Side-chain swaps in an antibody Fv against RNA polymerase subunit Rpo5

The starting design is an antibody Fv modelled against Rpo5, a subunit of DNA-directed RNA polymerase, with both its heavy chain (HC) and light chain (LC) touching the target.

Target sequence: MNKFNLLDNELIPKHEILGEDELKSVLKRYKIEREQFPKIKINDPVVQEIGASVGDVVKITRNSQTAGQALYYRLVIE

Starting design: VH: QVQLLESGAVLARPGTSVKISCKASGFTDTLLGDHWVKQRPGQGLEWIGGNDPWKEKIMYDPKFQGRVTITADTSTSTVFMELSSLRSEDTAVYYCARGAPNLLEYWGQGTLVTVSS VL: DIQMTQSPSSLSASVGDRVTITCKASQDISKWLSWYQQKPEKAPKSLIYYADRLDDGVPSRFSGSGSGTDYTLTISSLQPEDFATYYCLQTRSYPRTFGGGTKVEIK

Predicted structure:
């Protein structure tokens, strides 16, 4: 059986579910609350692939031509 | 350690344009937003617009819509604000600021723009 | 747009006094309000975020409070270096909007 895994595709930015400690650190670092994260829908293919639930925060790592790695965060919503 | 350095003072005629630069140094965080704030002599602070890297958008106060353009050159870590069709009420100090989504944490020294006939 | 009404516009106080400055928002801003201090001829400096959290390096005599539409900056014991103009800023929505400022004069 052939498997397809979006996260094995190097063209797709890396997506990881934040743990509680890292989430707390991000909220403190950026002086925000959870509801201020930009949103991503639960039915997004990558959210489904990593097994995130509504209320999880997903860290996205993108490679940039000029800045190297850049980090982004999204709150999973319905 | 971190610094925002603005371009020098400008004397301009009504009807012309000005472009102010804000060079960022010492920053490593890509999720801090850049903002422009106006202060007329003896007056309060007024938000003009800014880049929101979390939403990946540039936002403007409608009062400046159509006359202000905010741009960036990532290769030089420089943000620009261009204000067109200058009027006497545009005489002000213009600050760039950078920070987390809800706080203007770092400020440039301000750029005085004087518009006179 | 969210209107911010800051009061008083100016005040005079003695060193050691408790000083209170208020900002009222035209609609709920859910504590997304920050405070700034500006001395003459200088850029503003951030003091407080999320209504009541001190920014790094800010003396503990500064405190903030409030919720909904009503917010307060308090200086518990005014010092000579606190002579400045203070501004609130709401960041609940775009455009961001400042209060009109409060000039604190030391007498």
């Amino acid at each position: 059986m052939n498997k397809f895994n979006l996260l094995d595709n190097e063209l797709i930015p890396k997506h990881e579910i934040l743990g509680e400690d890292e989430l707390k650190s991000v909220l403190k670092r950026y002086k925000i609350e959870r509801e201020q994260f930009p949103k991503i829908k639960i039915n997004d293919p990558v959210v489904q692939e990593i097994g995130a639930s509504v209320g999880d925060v997903v860290k996205i790592t993108r490679n940039s031509q000029t800045a190297g790695q850049a980090l982004y965060y999204r709150l999973v919503i319905e | 350690q971190v610094q925002l350095l603005e371009s020098g003072a400008v004397l301009a005629r009504p009807g012309t344009s000005v472009k102010i630069s804000c060079k960022a140094s010492g920053f490593t965080d890509t999720l801090l937003g850049d903002h422009w704030v106006k202060q007329r002599p003896g007056q309060g602070l007024e938000w003009i617009g800014g880049n929101d890297p979390w939403k990946e958008k540039i936002m403007y106060d409608p009062k400046f819509q159509g006359r202000v353009t905010i741009t960036a050159d990532t290769s030089t870590s420089t943000v620009f604000m261009e204000l067109s069709s200058l009027r006497s009420e545009d005489t002000a100090v213009y600050y760039c600021a950078r920070g987390a989504p809800n706080l203007l944490e770092y400020w440039g020294q301000g750029t005085l723009v004087t518009v006179s006939s | 747009d969210i209107q911010m009404t800051q009061s008083p516009s100016s005040l005079s106080a003695s060193v050691g006094d408790r000083v209170t400055i208020t900002c009222k928002a035209s609609q709920d801003i859910s504590k997304w309000l920050s405070w700034y201090q500006q001395k003459p001829e200088k850029a503003p400096k951030s003091l407080i975020y999320y209504a009541d959290r001190l920014d790094d390096g800010v003396p503990s005599r500064f405190s903030g409070s409030g919720s909904g539409t009503d917010y307060t900056l308090t200086i518990s014991s005014l010092q000579p270096e606190d002579f400045a103009t203070y501004y609130c800023l709401q960041t609940r929505s775009y455009p961001r909007t400042f209060g009109g400022g409060t000039k604190v004069e030391i007498k």

Numbering is sequential along each chain, and residues without an HC or LC label in the contact descriptions are the target's. HC Leu31 and HC Trp54 lie against an aromatic-rich surface around Tyr30 and Tyr73, while HC CDR3 and the LC meet the stretch from Lys31 to Gln36. Salt bridges join HC Asp29 to Arg29, HC Glu56 to Arg62, HC Glu105 to Lys31 and LC Arg53 to Glu33. Every structure and effect here comes from computer prediction, with nothing measured.

Round 1 swaps HC tryptophan 54 to tyrosine, and the modelled interaction gets much weaker. The tryptophan, in CDR2, spans Tyr30, Ile32, Phe37, Pro38 and Tyr73. The variant cannot be placed reliably, so its contacts are unknown, but a smaller, hydroxyl-tipped ring may cover this broad hydrophobic patch poorly.

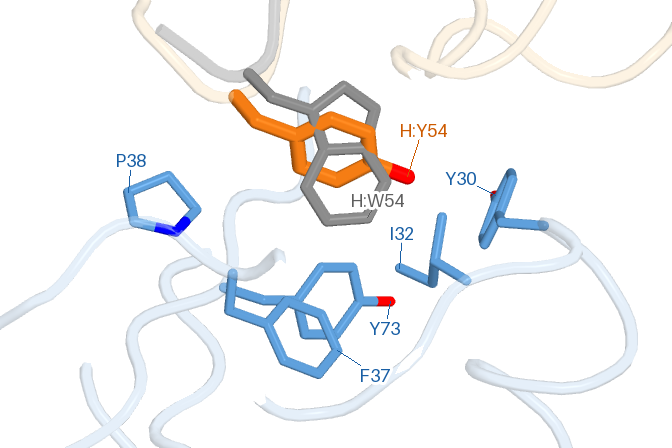
HC tryptophan 54 (gray, old) to tyrosine (orange, new), with target Tyr30, Ile32, Phe37, Pro38 and Tyr73 in blue. These views use one predicted model apiece and draw its polar contacts as dashes; the text goes by what most predictions agree on, which may be fewer bonds.

Round 2 pairs HC tryptophan 54 to valine with LC tryptophan 32 to asparagine, giving a weaker modelled interaction. The pose shifts, and the valine reaches only Gln36 and Phe37. LC Trp32 lay against Ile32, Glu33 and Gln36, whereas the asparagine makes no lasting contact. HC Leu31 picks up Phe37 and Pro38, apparently too little to compensate. Either lost ring could be responsible.

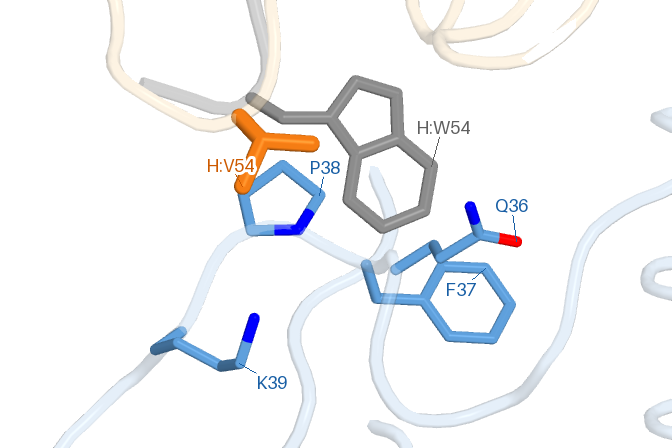
HC tryptophan 54 to valine near target Gln36, Phe37, Pro38 and Lys39, with the old binder overlaid on the new pose.

Round 3 takes HC leucine 32 to phenylalanine, and the modelled interaction holds steady. Both side chains rest on Tyr30 from CDR1, and an added contact between HC Pro101 and that tyrosine brings no evident benefit. The starting design remains the current lead.

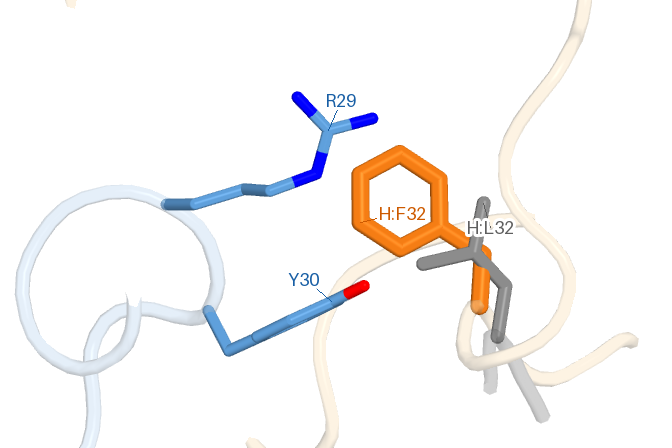
HC leucine 32 to phenylalanine beside target Arg29 and Tyr30.

In round 4, HC aspartate 29 to proline weakens the modelled interaction. The aspartate pairs with Arg29 and both hydrogen-bonds to and leans on Tyr30. No trustworthy pose emerges for the variant. Proline cannot supply those polar contacts and may also distort CDR1.

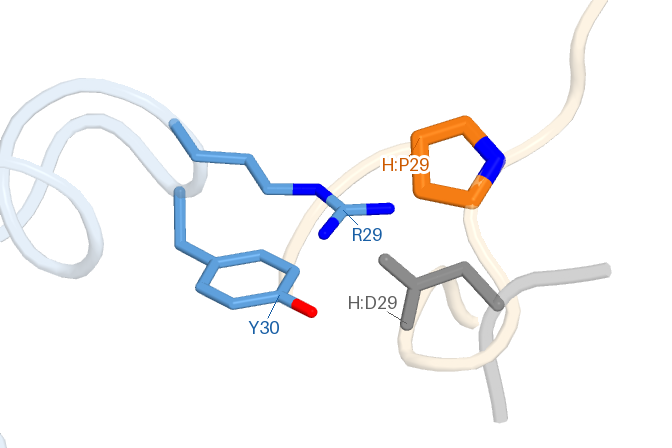
HC aspartate 29 to proline beside target Arg29 and Tyr30.

Round 5 changes HC asparagine 102 to phenylalanine, and the modelled interaction gets stronger. This CDR3 position trades a hydrogen bond to Gln36 for a ring lying against both Ile32 and Gln36, which suggests that covering nonpolar surface is worth more here. The pose also shifts: LC Asp55 gains a salt bridge to Lys31, while HC Leu32 and HC Trp54 slip off Tyr30. This variant becomes the current lead.

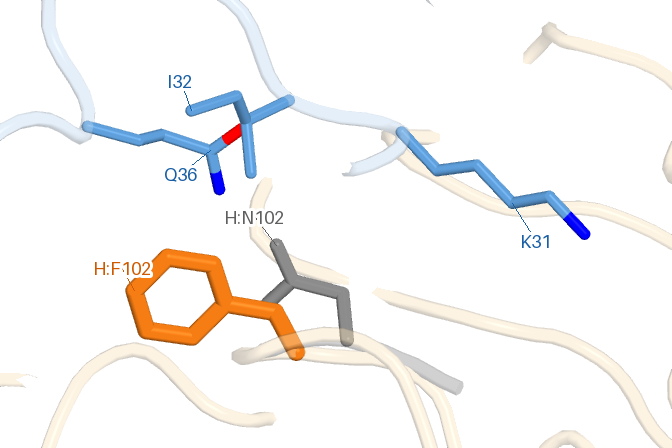
HC asparagine 102 to phenylalanine near target Lys31, Ile32 and Gln36.

Round 6 combines HC lysine 55 to glutamate with HC alanine 100 to threonine, for a stronger modelled interaction. The glutamate touches Pro38, where the lysine had no stable partner, and the threonine keeps the alanine's contact with Tyr30. HC Trp54 regains Tyr30 and adds a backbone hydrogen bond to Arg74, and HC Glu56 bridges to Arg62. CDR2 seems better seated, though the credit cannot be split between the swaps. Both carry forward.

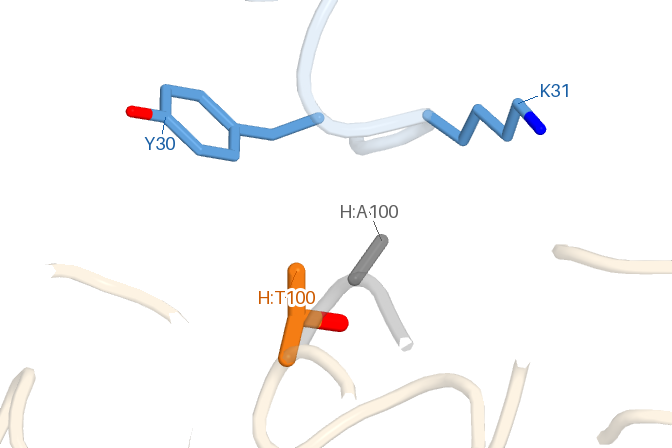
HC alanine 100 to threonine beside target Tyr30 and Lys31.

Round 7, LC tyrosine 49 to phenylalanine, leaves the modelled interaction about the same. This framework position sits against Lys31 with either ring, so the hydroxyl looks dispensable. The current lead keeps its tyrosine.

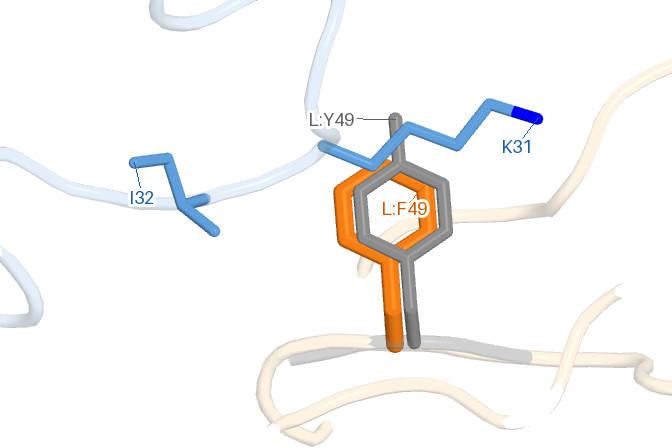
LC tyrosine 49 to phenylalanine near target Lys31 and Ile32.

With LC arginine 96 to tryptophan in round 8, the modelled interaction becomes far weaker. The arginine has no persistent target contact and the variant has no dependable pose, so contacts don't explain this. One guess is that a bulky ring in LC CDR3 disturbs the neighboring loops or the pairing of the chains.

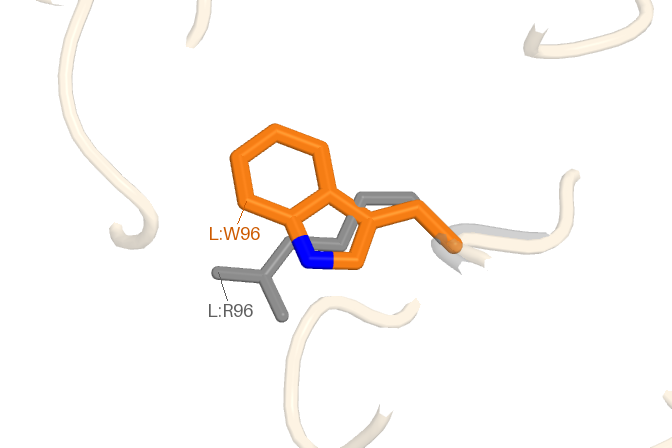
LC arginine 96 to tryptophan, overlaid on the earlier design's pose, with no target residue near enough to show.

Round 9 makes two swaps, HC tryptophan 54 to phenylalanine and HC threonine 100 to phenylalanine, and the modelled interaction weakens. HC Phe54 keeps Phe37 and Pro38 but loses Tyr30, Ile32 and the backbone bond to Arg74. HC Phe100 reaches Lys31 as well as Tyr30, while HC Asp29 loses its hydrogen bond to Tyr30. Reduced coverage at HC 54 would fit round 1, but crowding at HC 100 could also contribute.

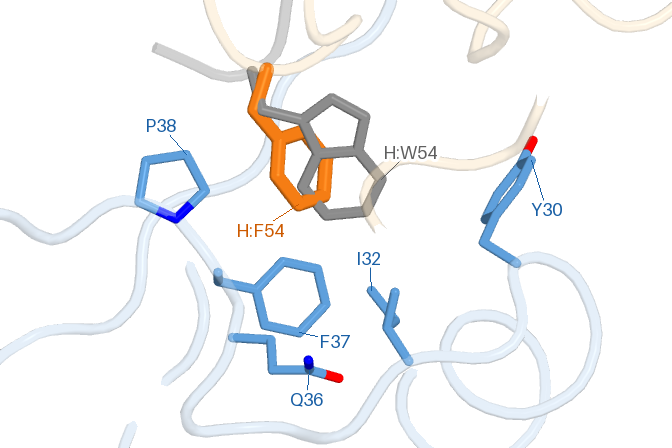
HC tryptophan 54 to phenylalanine among target Tyr30, Ile32, Gln36, Phe37 and Pro38.

Round 10 swaps HC glutamate 56 to lysine, with no real change in the modelled interaction. The salt bridges to Arg62 and Arg74 disappear, while contact with Tyr72 stays. Those bridges apparently add little net benefit, as is common when charges are exposed to water. The current lead is unchanged.

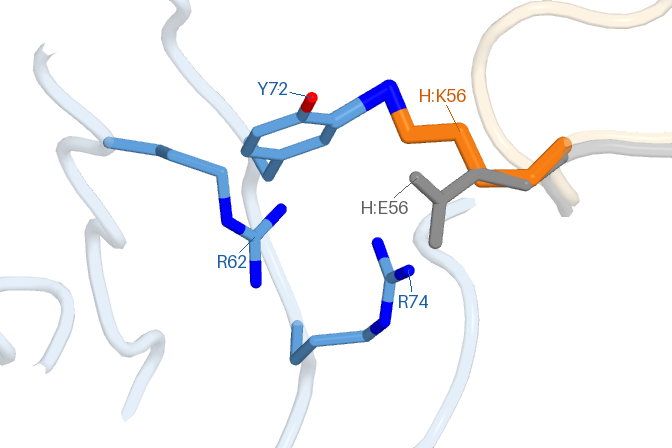
HC glutamate 56 to lysine near target Arg62, Tyr72 and Arg74.

Round 11 tries HC leucine 32 to phenylalanine on the current lead, and the modelled interaction stays level. Here the leucine has no consistent contact and the ring reaches Tyr30, yet that extra touch makes no apparent difference. The leucine stays.

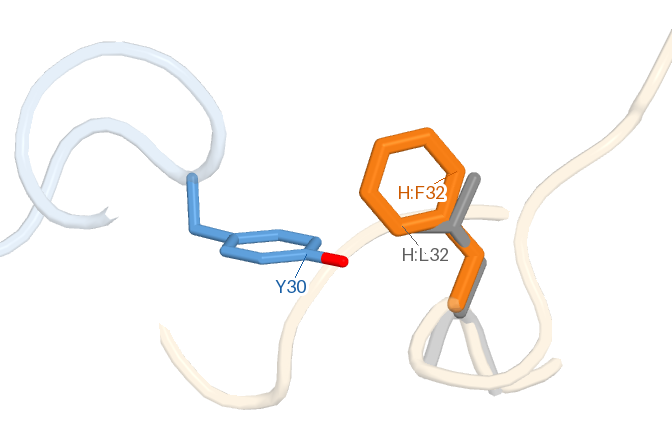
HC leucine 32 to phenylalanine beside target Tyr30.

In round 12, HC threonine 30 to aspartate leaves the modelled interaction essentially unchanged. The threonine only grazes Ala70 and Leu71, and the aspartate just brushes Gln69, as expected of a position on the rim. The swap is not kept.

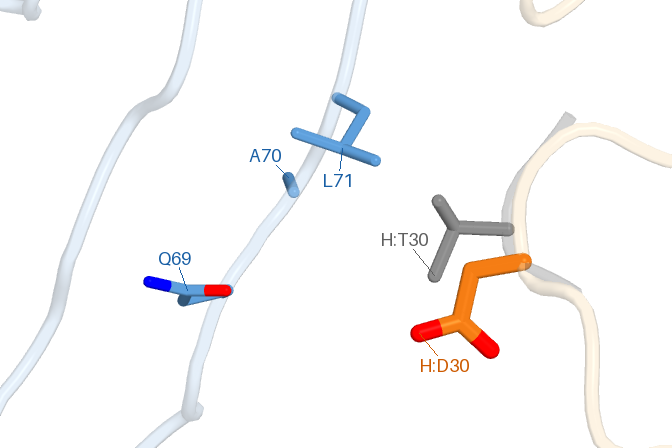
HC threonine 30 to aspartate near target Gln69, Ala70 and Leu71.

Round 13 takes HC phenylalanine 102 to tryptophan and strengthens the modelled interaction. The partners are still Ile32 and Gln36, but the larger indole probably covers them more fully. HC Trp54 also picks up Tyr73, and HC Leu103 meets Lys31. This is now the current lead.

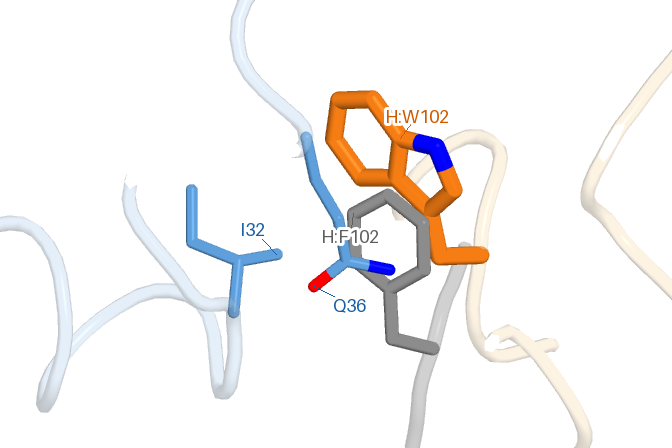
HC phenylalanine 102 to tryptophan against target Ile32 and Gln36.

Round 14 pairs LC tyrosine 50 to tryptophan with LC aspartate 56 to serine, and the modelled interaction is much weaker. The tryptophan lies against Glu33, Glu35 and Gln36 but lacks the tyrosine's hydrogen bond to Glu35. The serine replaces a salt bridge to Lys31 with a hydrogen bond. Both swaps erode polar contacts from LC CDR2, and either or both may account for the drop.

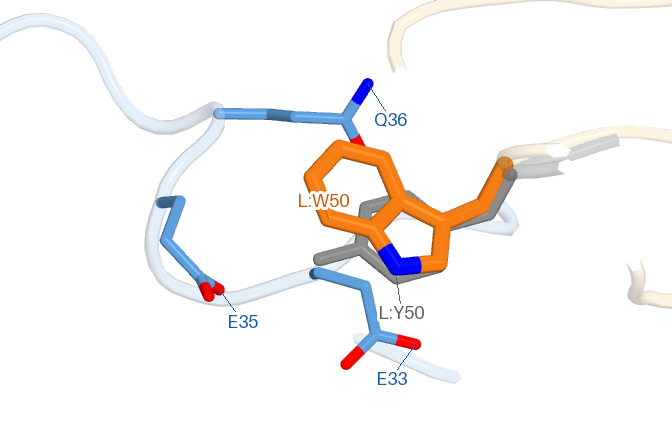
LC tyrosine 50 to tryptophan near target Glu33, Glu35 and Gln36.

Round 15 swaps HC glutamate 55 to lysine and HC tryptophan 102 to asparagine, which greatly weakens the modelled interaction. The lysine lets go of Pro38, and the asparagine hydrogen-bonds to the Lys31 backbone instead of covering Ile32 and Gln36. HC Trp54 also loses Tyr73 and its bond to Arg74.

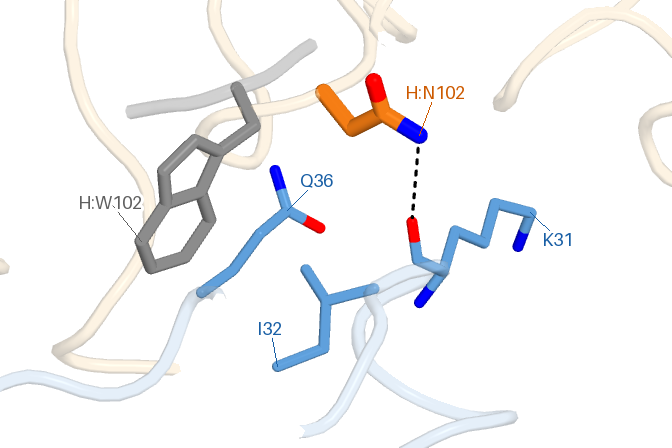
HC tryptophan 102 to asparagine near target Lys31, Ile32 and Gln36.

Round 16 makes HC tryptophan 102 to asparagine alone, and the modelled interaction is again far weaker. The small amide hardly reaches Ile32 and Gln36. Losing this ring is therefore enough for a large drop, and the separate worth of HC Glu55 remains unknown.

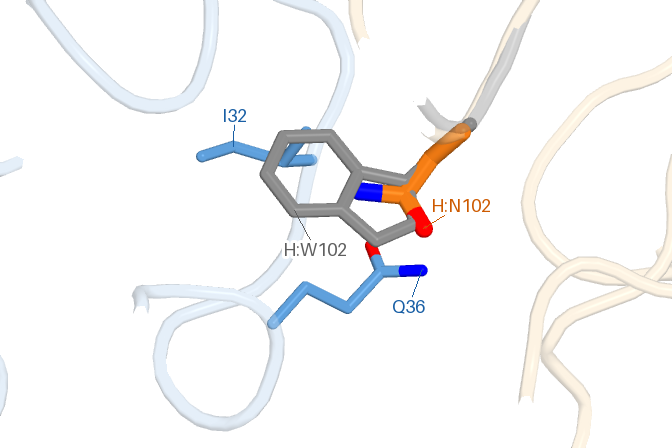
HC tryptophan 102 to asparagine beside target Ile32 and Gln36.

The best design overall is the round 13 lead, carrying HC Glu55, HC Thr100 and HC Trp102. Its modelled interaction is far stronger than the starting design's, and its interface is predicted with confidence.

Final design: VH: QVQLLESGAVLARPGTSVKISCKASGFTDTLLGDHWVKQRPGQGLEWIGGNDPWEEKIMYDPKFQGRVTITADTSTSTVFMELSSLRSEDTAVYYCARGTPWLLEYWGQGTLVTVSS VL: DIQMTQSPSSLSASVGDRVTITCKASQDISKWLSWYQQKPEKAPKSLIYYADRLDDGVPSRFSGSGSGTDYTLTISSLQPEDFATYYCLQTRSYPRTFGGGTKVEIK

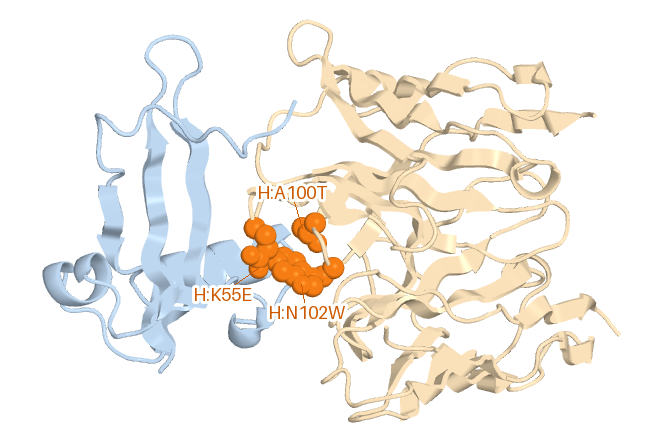
The whole final complex, with the target pale blue, the binder pale orange and the side chains changed from the start as orange spheres.

Against Rpo5, the predictions favor large aromatic side chains at two places. HC 102 covers Ile32 and Gln36, where tryptophan beats phenylalanine and both beat asparagine. HC Trp54 spans Tyr30, Ile32, Phe37, Pro38 and Tyr73, and every variant with something smaller there fares worse, though only tyrosine was tried alone.

Around these, the predictions favor keeping HC Asp29 at Arg29 and Tyr30, the HC Glu55 and HC Thr100 pair, and LC Tyr50 with LC Asp56 facing Glu35 and Lys31. HC 30, HC 32, HC 56 and LC 49 tolerate the swaps tried without gain. The changes to avoid are shrinking either HC tryptophan, proline at HC 29 and tryptophan at LC 96.